The starting design was a nanobody (VHH) modelled against an SseB protein N-terminal domain-containing protein from Vagococcus. Every structure and binding change described here was computed, and none was observed in an experiment.

Target sequence: MFKELETELKTAEPKDFLTLLKEKEISDYKGYLLFNLTNIESNFYQNLEFLKDDDIWLQEELKDYAIVAQTIDNDYVLATDTSVLVIPYSLNKKDSEFFELSSIDFFIQLEEKNLNSNILAS

Starting nanobody: QVQLVESGGGLVQPGGSLRLSCAASGFTLSKYYMGWFRQDPGKEREFVAALASKTGFTAYADSVKGRFTISRDNAKNTLYLQMNNPKPEDTAVYYCARIDDTVLRFGPESFDYWGQGTQVTVSS

The two are predicted to dock like this:
Amino acid sequence: MFKELETELKTAEPKDFLTLLKEKEISDYKGYLLFNLTNIESNFYQNLEFLKDDDIWLQEELKDYAIVAQTIDNDYVLATDTSVLVIPYSLNKKDSEFFELSSIDFFIQLEEKNLNSNILAS
Amino acid sequence: QVQLVESGGGLVQPGGSLRLSCAASGFTLSKYYMGWFRQDPGKEREFVAALASKTGFTAYADSVKGRFTISRDNAKNTLYLQMNNPKPEDTAVYYCARIDDTVLRFGPESFDYWGQGTQVTVSS
Repeated sequence: MFKELETELKTAEPKDFLTLLKEKEISDYKGYLLFNLTNIESNFYQNLEFLKDDDIWLQEELKDYAIVAQTIDNDYVLATDTSVLVIPYSLNKKDSEFFELSSIDFFIQLEEKNLNSNILAS
Repeated sequence: QVQLVESGGGLVQPGGSLRLSCAASGFTLSKYYMGWFRQDPGKEREFVAALASKTGFTAYADSVKGRFTISRDNAKNTLYLQMNNPKPEDTAVYYCARIDDTVLRFGPESFDYWGQGTQVTVSS
């Protein structure tokens, strides 16, 4: 699925990835990863503010990221044009995973079972 | 042989500054995810800062954010921790560490290679 989408992407920007998914009417991957959810950003940042403690990401640390997916377990996938940050439902910085991949390369590796993640199921 | 050697520790006054160095040998430092950890006796090693290999992404423990800066000098194959405005609770042995993986995680169990550490003492 994602490997075929790669040839249609104009840029590595997360918004182009999400726009392409929307144009293709792809709302999920295997019912596990959910894309383009309404209110995902407001819900995420409200949770950060509510759960604020010593090991939680701060909103200013994430300002350059777009939220590209949420799992059914409430884990989050955030991205820039060059990187992906996987944040578990606990929102803990310590348990998060950082990848130097574009969104499309990240999801290709996940689909091909080449992604080394302790958070995301493959 | 991979080797990490920390230096630059010592006694510092609160509000002063100190720069820790981590000299890397046996590998090109800029190709790997790197981090600084610290440890009090009898406690687990605590994450301080991390630096990604390609993008320059940095992350900091909340307790040091705005005061400490991680950086590197590729020509010297050396990682740094600039410690500004240190506090007595920053007193610890500081370790440089490397991940041998394509994912950066911030727990100590994710780091495969460690230096021997350098002591920092912030007077109370």

Residues are numbered sequentially along each chain, without an antibody numbering scheme. The nanobody sat along the target's strand E97–F99 and the loops around it. CDR1 and CDR2 gathered around target E100, while CDR3 ran beside the strand and reached target N116. In the framework, D62 and K65 formed salt bridges with target K93 and E61, respectively. Each mutant was made from the best design so far, called the template.

## Mutant 1: V103N and R105K

Per the model, binding after these CDR3 edits fell far below the template's. V103 had packed against target E97, F99 and N116, while R105 had formed a salt bridge with E97 and a hydrogen bond to the N116 backbone. The mutant could not be placed reliably. Asparagine may have been too polar for valine's site, and lysine keeps arginine's charge without its branched hydrogen-bonding group.

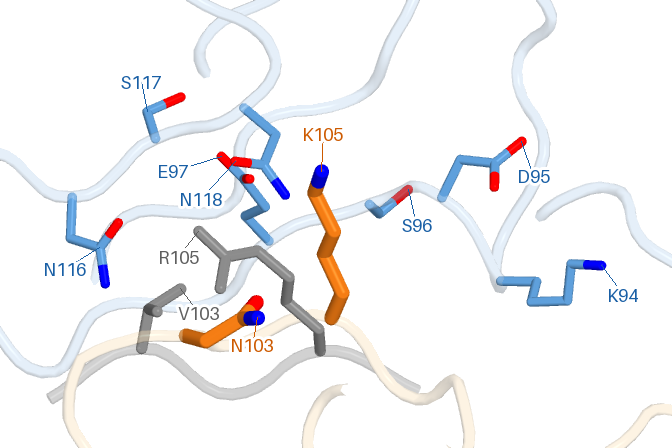
V103N and R105K laid onto the template's pose near target E97 and N116, with old side chains gray, new ones orange and target residues blue. In every panel, a dashed line is a polar contact in that particular model; the discussion ignores those that don't recur across predictions.

## Mutant 2: Y33F and F106Y

These edits left the predicted hold on the target looser. In CDR1, Y33 had packed on target E100 and hydrogen-bonded to its backbone; in CDR3, F106 had rested against target K94 and S96. One ring lost a hydroxyl and the other gained one, but with no dependable pose, the cause remained open.

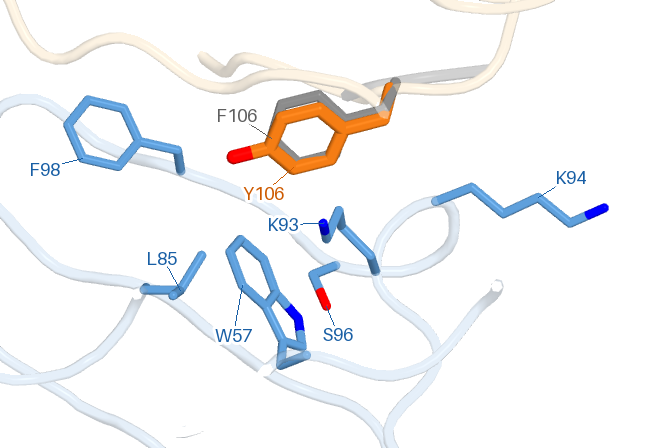
F106Y with target W57, K94 and S96.

## Mutant 3: K54H and F57L

The binder with these CDR2 edits was predicted to underperform the template by a wide margin. K54 had met target E100 through packing and a backbone hydrogen bond, and F57 had lain against target F98. No clear pose emerged. Losing a positive charge beside the glutamate, or shortening the hydrophobic side chain, could have been responsible.

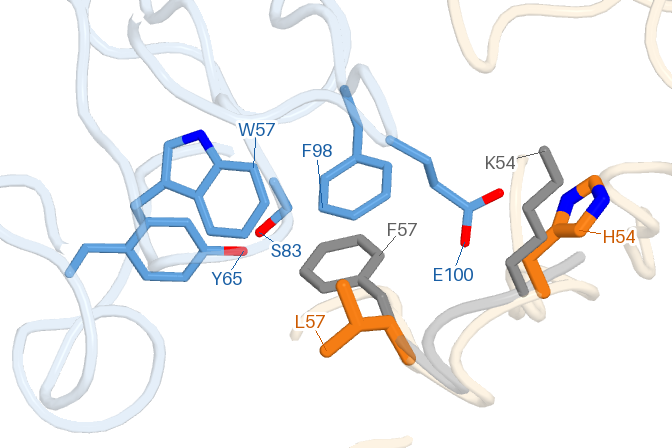
K54H and F57L laid onto the template's pose near target F98 and E100.

## Mutant 4: Y33H and D101S

With this pair, computed binding was greatly enhanced, and the mutant became the template. H33 still packed on target E100, though without tyrosine's hydrogen bond. In CDR3, S101 hydrogen-bonded to target N116 as aspartate had. The contacts did not explain the gain; removing a negative charge near an acidic surface may have helped.

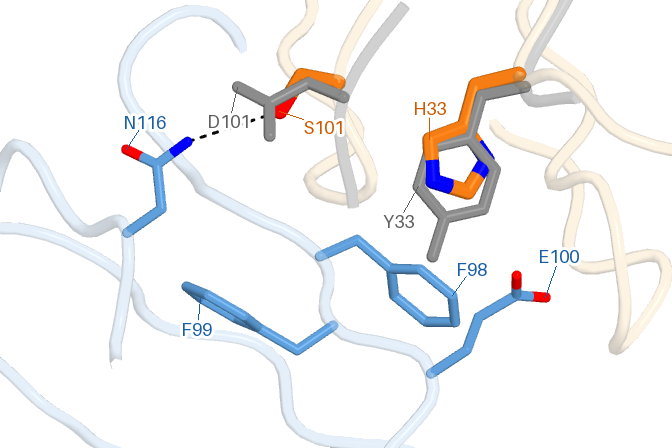
Y33H and D101S near target E100 and N116.

## Mutant 5: K31D and F57M

These edits probably improved binding, according to the model, and both were carried forward. Position 31 in CDR1 made no lasting target contact as either lysine or aspartate. M57 took over the packing against target F98. Flexible methionine may have fitted that ring better, but its effect could not be separated from the charge reversal.

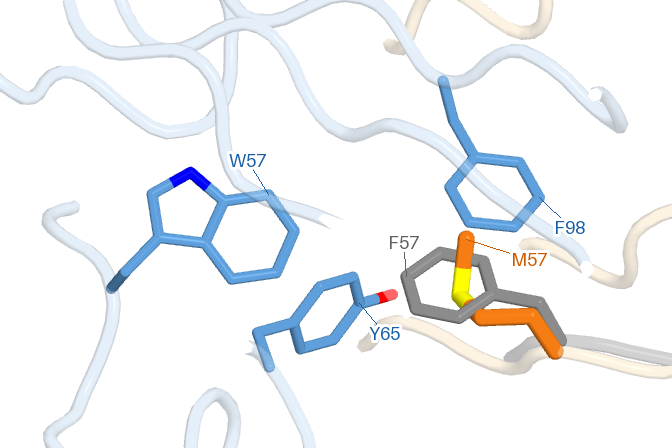
F57M with target W57, Y65 and F98.

## Mutant 6: V103F and R105G

Modelled binding moved sharply downward after these edits, and the pose became uncertain. Phenylalanine may have crowded the space that valine filled among target E97, F99 and N116. Glycine left no side chain for arginine's salt bridge to E97 or its hydrogen bonds to N116.

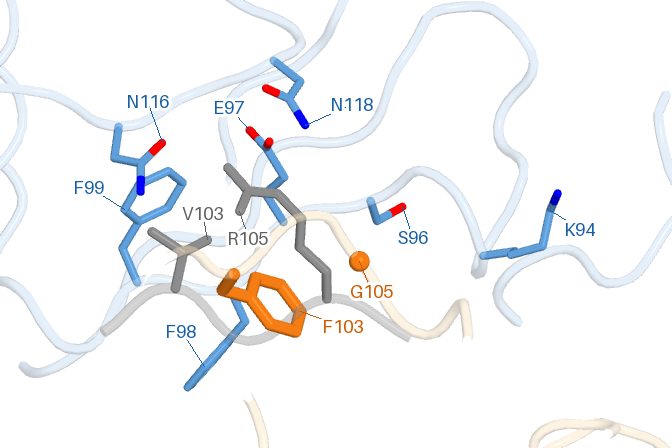
V103F and R105G laid onto the template's pose near target E97, F99 and N116.

## Mutant 7: A52R and T55R

These CDR2 edits left the predicted hold much looser. A52 had packed on target F98, and T55 had hydrogen-bonded to target E100 through both backbone and side chain. The nanobody now sat differently, with R52 forming salt bridges to target E6 and D105, and R55 lying against target T7. The long arginines probably did not fit the original site.

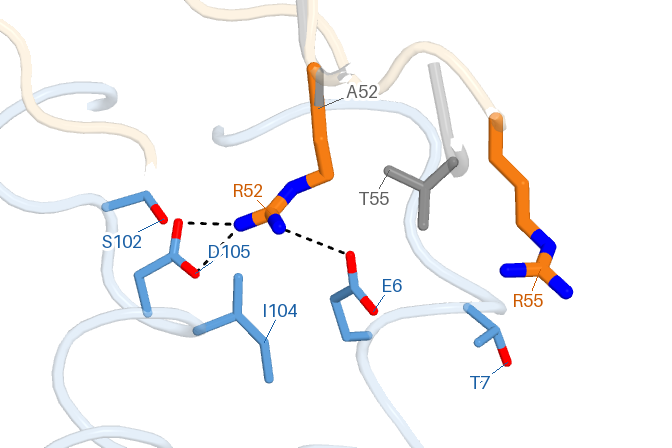
A52R and T55R near target E6, T7 and D105, with the old binder laid onto the new pose.

## Mutant 8: T55R and G56Y

The binder with this CDR2 pair fell far short of the template in the prediction. R55 only grazed target E100, losing threonine's hydrogen bonds. G56 had been at the edge of that glutamate, and Y56 found no steady partner. An opposite charge apparently could not replace well-placed hydrogen bonds, although losing glycine may also have strained the loop.

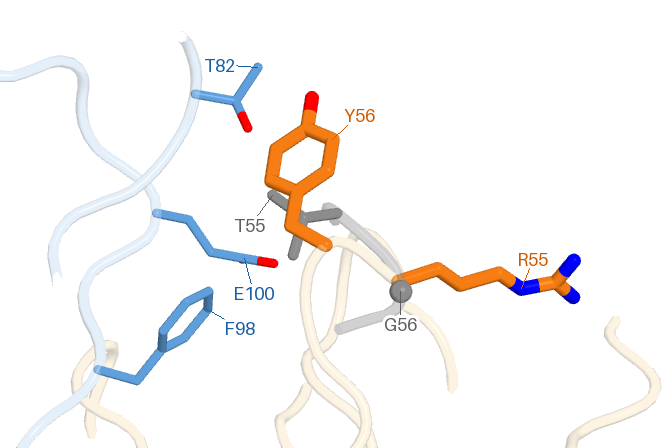
T55R and G56Y near target T82, F98 and E100.

## Mutant 9: S53G and T55G

Here computed binding was greatly diminished. Both S53 and T55 had offered hydroxyls to target E100. G53 scarcely reached it, and G55 kept only the backbone hydrogen bond. This suggested that the carboxylate needed side-chain donors too, though the glycines may also have made CDR2 floppier.

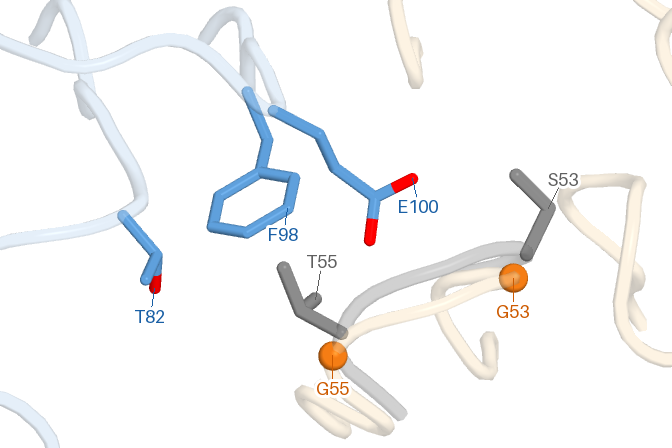
S53G and T55G near target F98 and E100.

## Mutant 10: M57F and S101D

Restoring these starting residues probably impaired binding, by the model's estimate. F57 touched target W57 and Y65 as well as F98, and D101 hydrogen-bonded to target N116, which S101 only brushed in this template. However, the binder's R105 lost a hydrogen bond to N116. Aspartate may have competed with it, so added contacts at the edited positions were a poor guide.

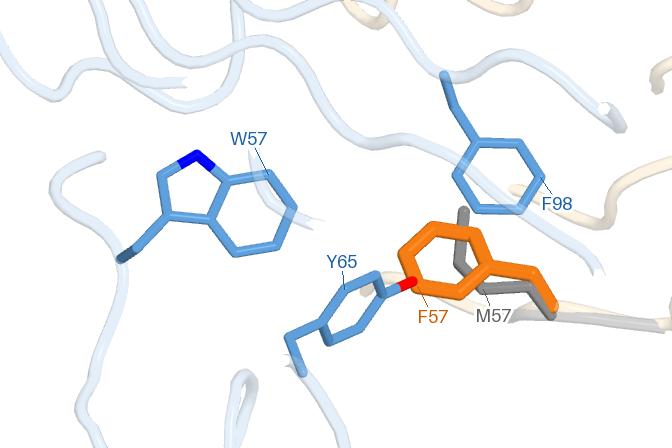
M57F with target W57, Y65 and F98.

## Mutant 11: R105G and F106Q

Per the model, binding dropped steeply after these CDR3 edits. R105 had tied target E97 to N116, and F106 had covered target W57, K94 and S96. No trustworthy pose remained, plausibly because the loop lost both its salt bridge and its aromatic packing.

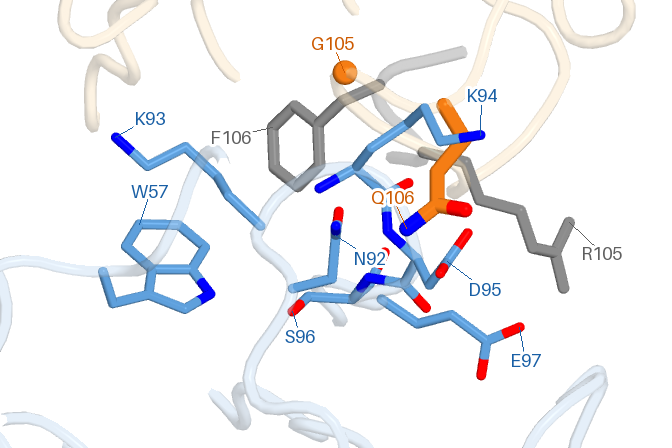
R105G and F106Q laid onto the template's pose near target W57, K94, S96 and E97.

## Mutant 12: I99S

This edit left the predicted hold tighter, and it joined the template. Neither isoleucine nor serine at this CDR3 position made steady contact with the target, so contacts offered no explanation. The smaller, polar side chain may have let the loop settle more favorably.

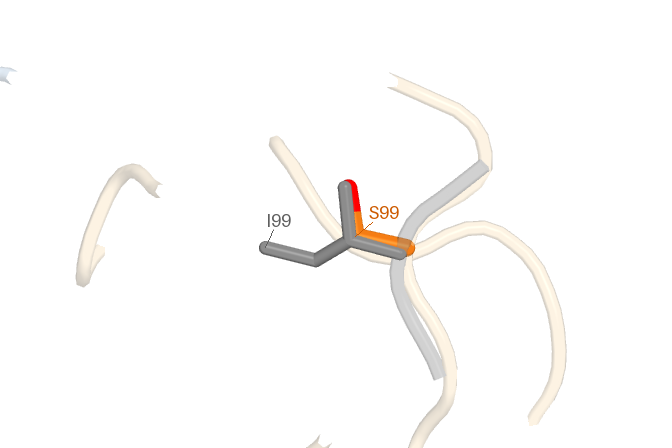
I99S, with no target residue close enough to be drawn.

## Mutant 13: A52V and V103Y

The binder with these edits was expected to underperform the template badly. A52 had sat against target F98, and V103 against target E97, F99 and N116. The model could not settle on a pose. Both edits added bulk where small residues already touched the target, so crowding was a likely cause.

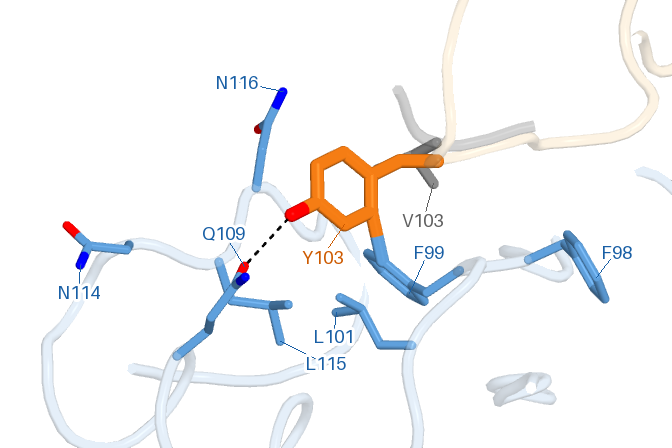
V103Y with target F99, L115 and N116.

## Mutant 14: V103I

In this mutant, computed binding was roughly preserved, and the template kept valine. I103 packed against the same target residues, E97, F99 and N116. Isoleucine shares valine's branching at the beta carbon, and the site seemed to accept its extra carbon without rewarding it.

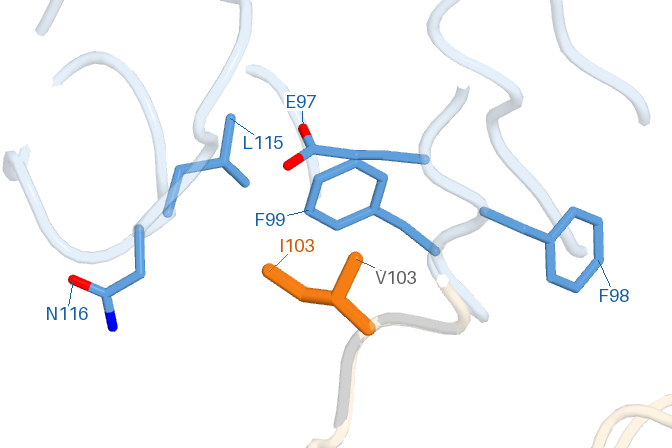
V103I with target E97, F99 and N116.

## Mutant 15: L104V and F106L

These CDR3 edits probably impaired binding severely, the model indicated. V104 kept leucine's packing and backbone-to-backbone hydrogen bond with target F98. L106, however, lay against target K93, giving up phenylalanine's contacts with W57 and S96. Elsewhere, the binder's A52 touched target E100, and its D62 came near the like-charged target D54. The smaller side chains may have shifted the nanobody's seating.

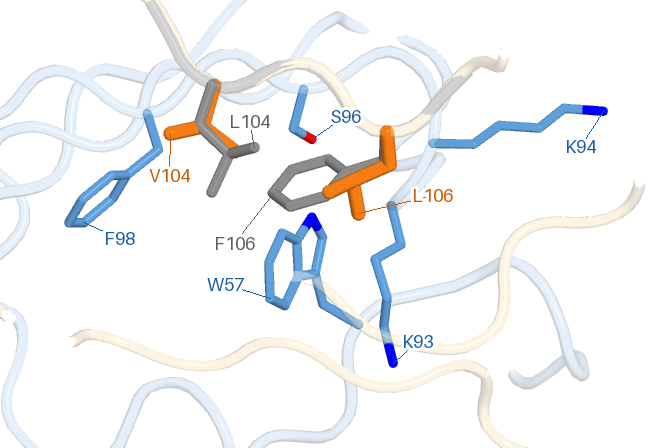
L104V and F106L near target W57, K93, S96 and F98.

## Mutant 16: V103L

Modelled binding after this edit moved far downward. L103 still packed on target E97 and F99 but no longer on N116, and the binder's R105 lost its hydrogen bond to the N116 backbone. A new contact between binder D62 and target L58 did not compensate. Since isoleucine, of the same size, was tolerated, the position of the branch seemed to matter.

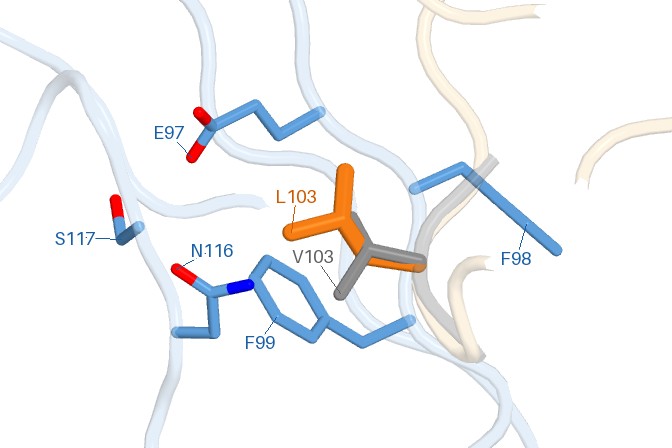
V103L with target E97, F99 and N116.

## The resulting design

The best design overall was mutant 12, which carried K31D, Y33H, F57M, I99S and D101S and was predicted to bind far better than the start.

Final nanobody: QVQLVESGGGLVQPGGSLRLSCAASGFTLSDYHMGWFRQDPGKEREFVAALASKTGMTAYADSVKGRFTISRDNAKNTLYLQMNNPKPEDTAVYYCARSDSTVLRFGPESFDYWGQGTQVTVSS

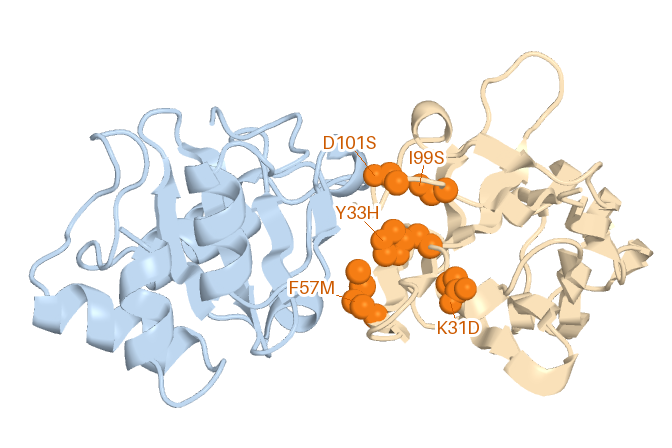
The final complex, with the target pale blue, the binder pale orange and the side chains that differ from the start as orange spheres.

## What the target wants

The predictions favored a binder that surrounded target E100 with small hydroxyl donors at 53 and 55, supported by K54 and H33. Against target F98, they favored small A52, flexible M57 and L104 with its backbone pairing. Position 103 suited a beta-branched hydrophobic residue, valine or isoleucine. R105 linked target E97 and N116, and F106 covered target W57 and S96. Serine was favored at 99 and, in paired edits, at 101. The framework contacts of Y60, D62 and K65 persisted but were never tested by an edit.

The predictions disfavored leucine at 103 and mutants that added bulk at 52, 55 or 103, removed the CDR2 hydroxyls, or replaced R105 or F106. Most of that evidence came from paired edits, so it pointed to sensitive regions more firmly than to single residues.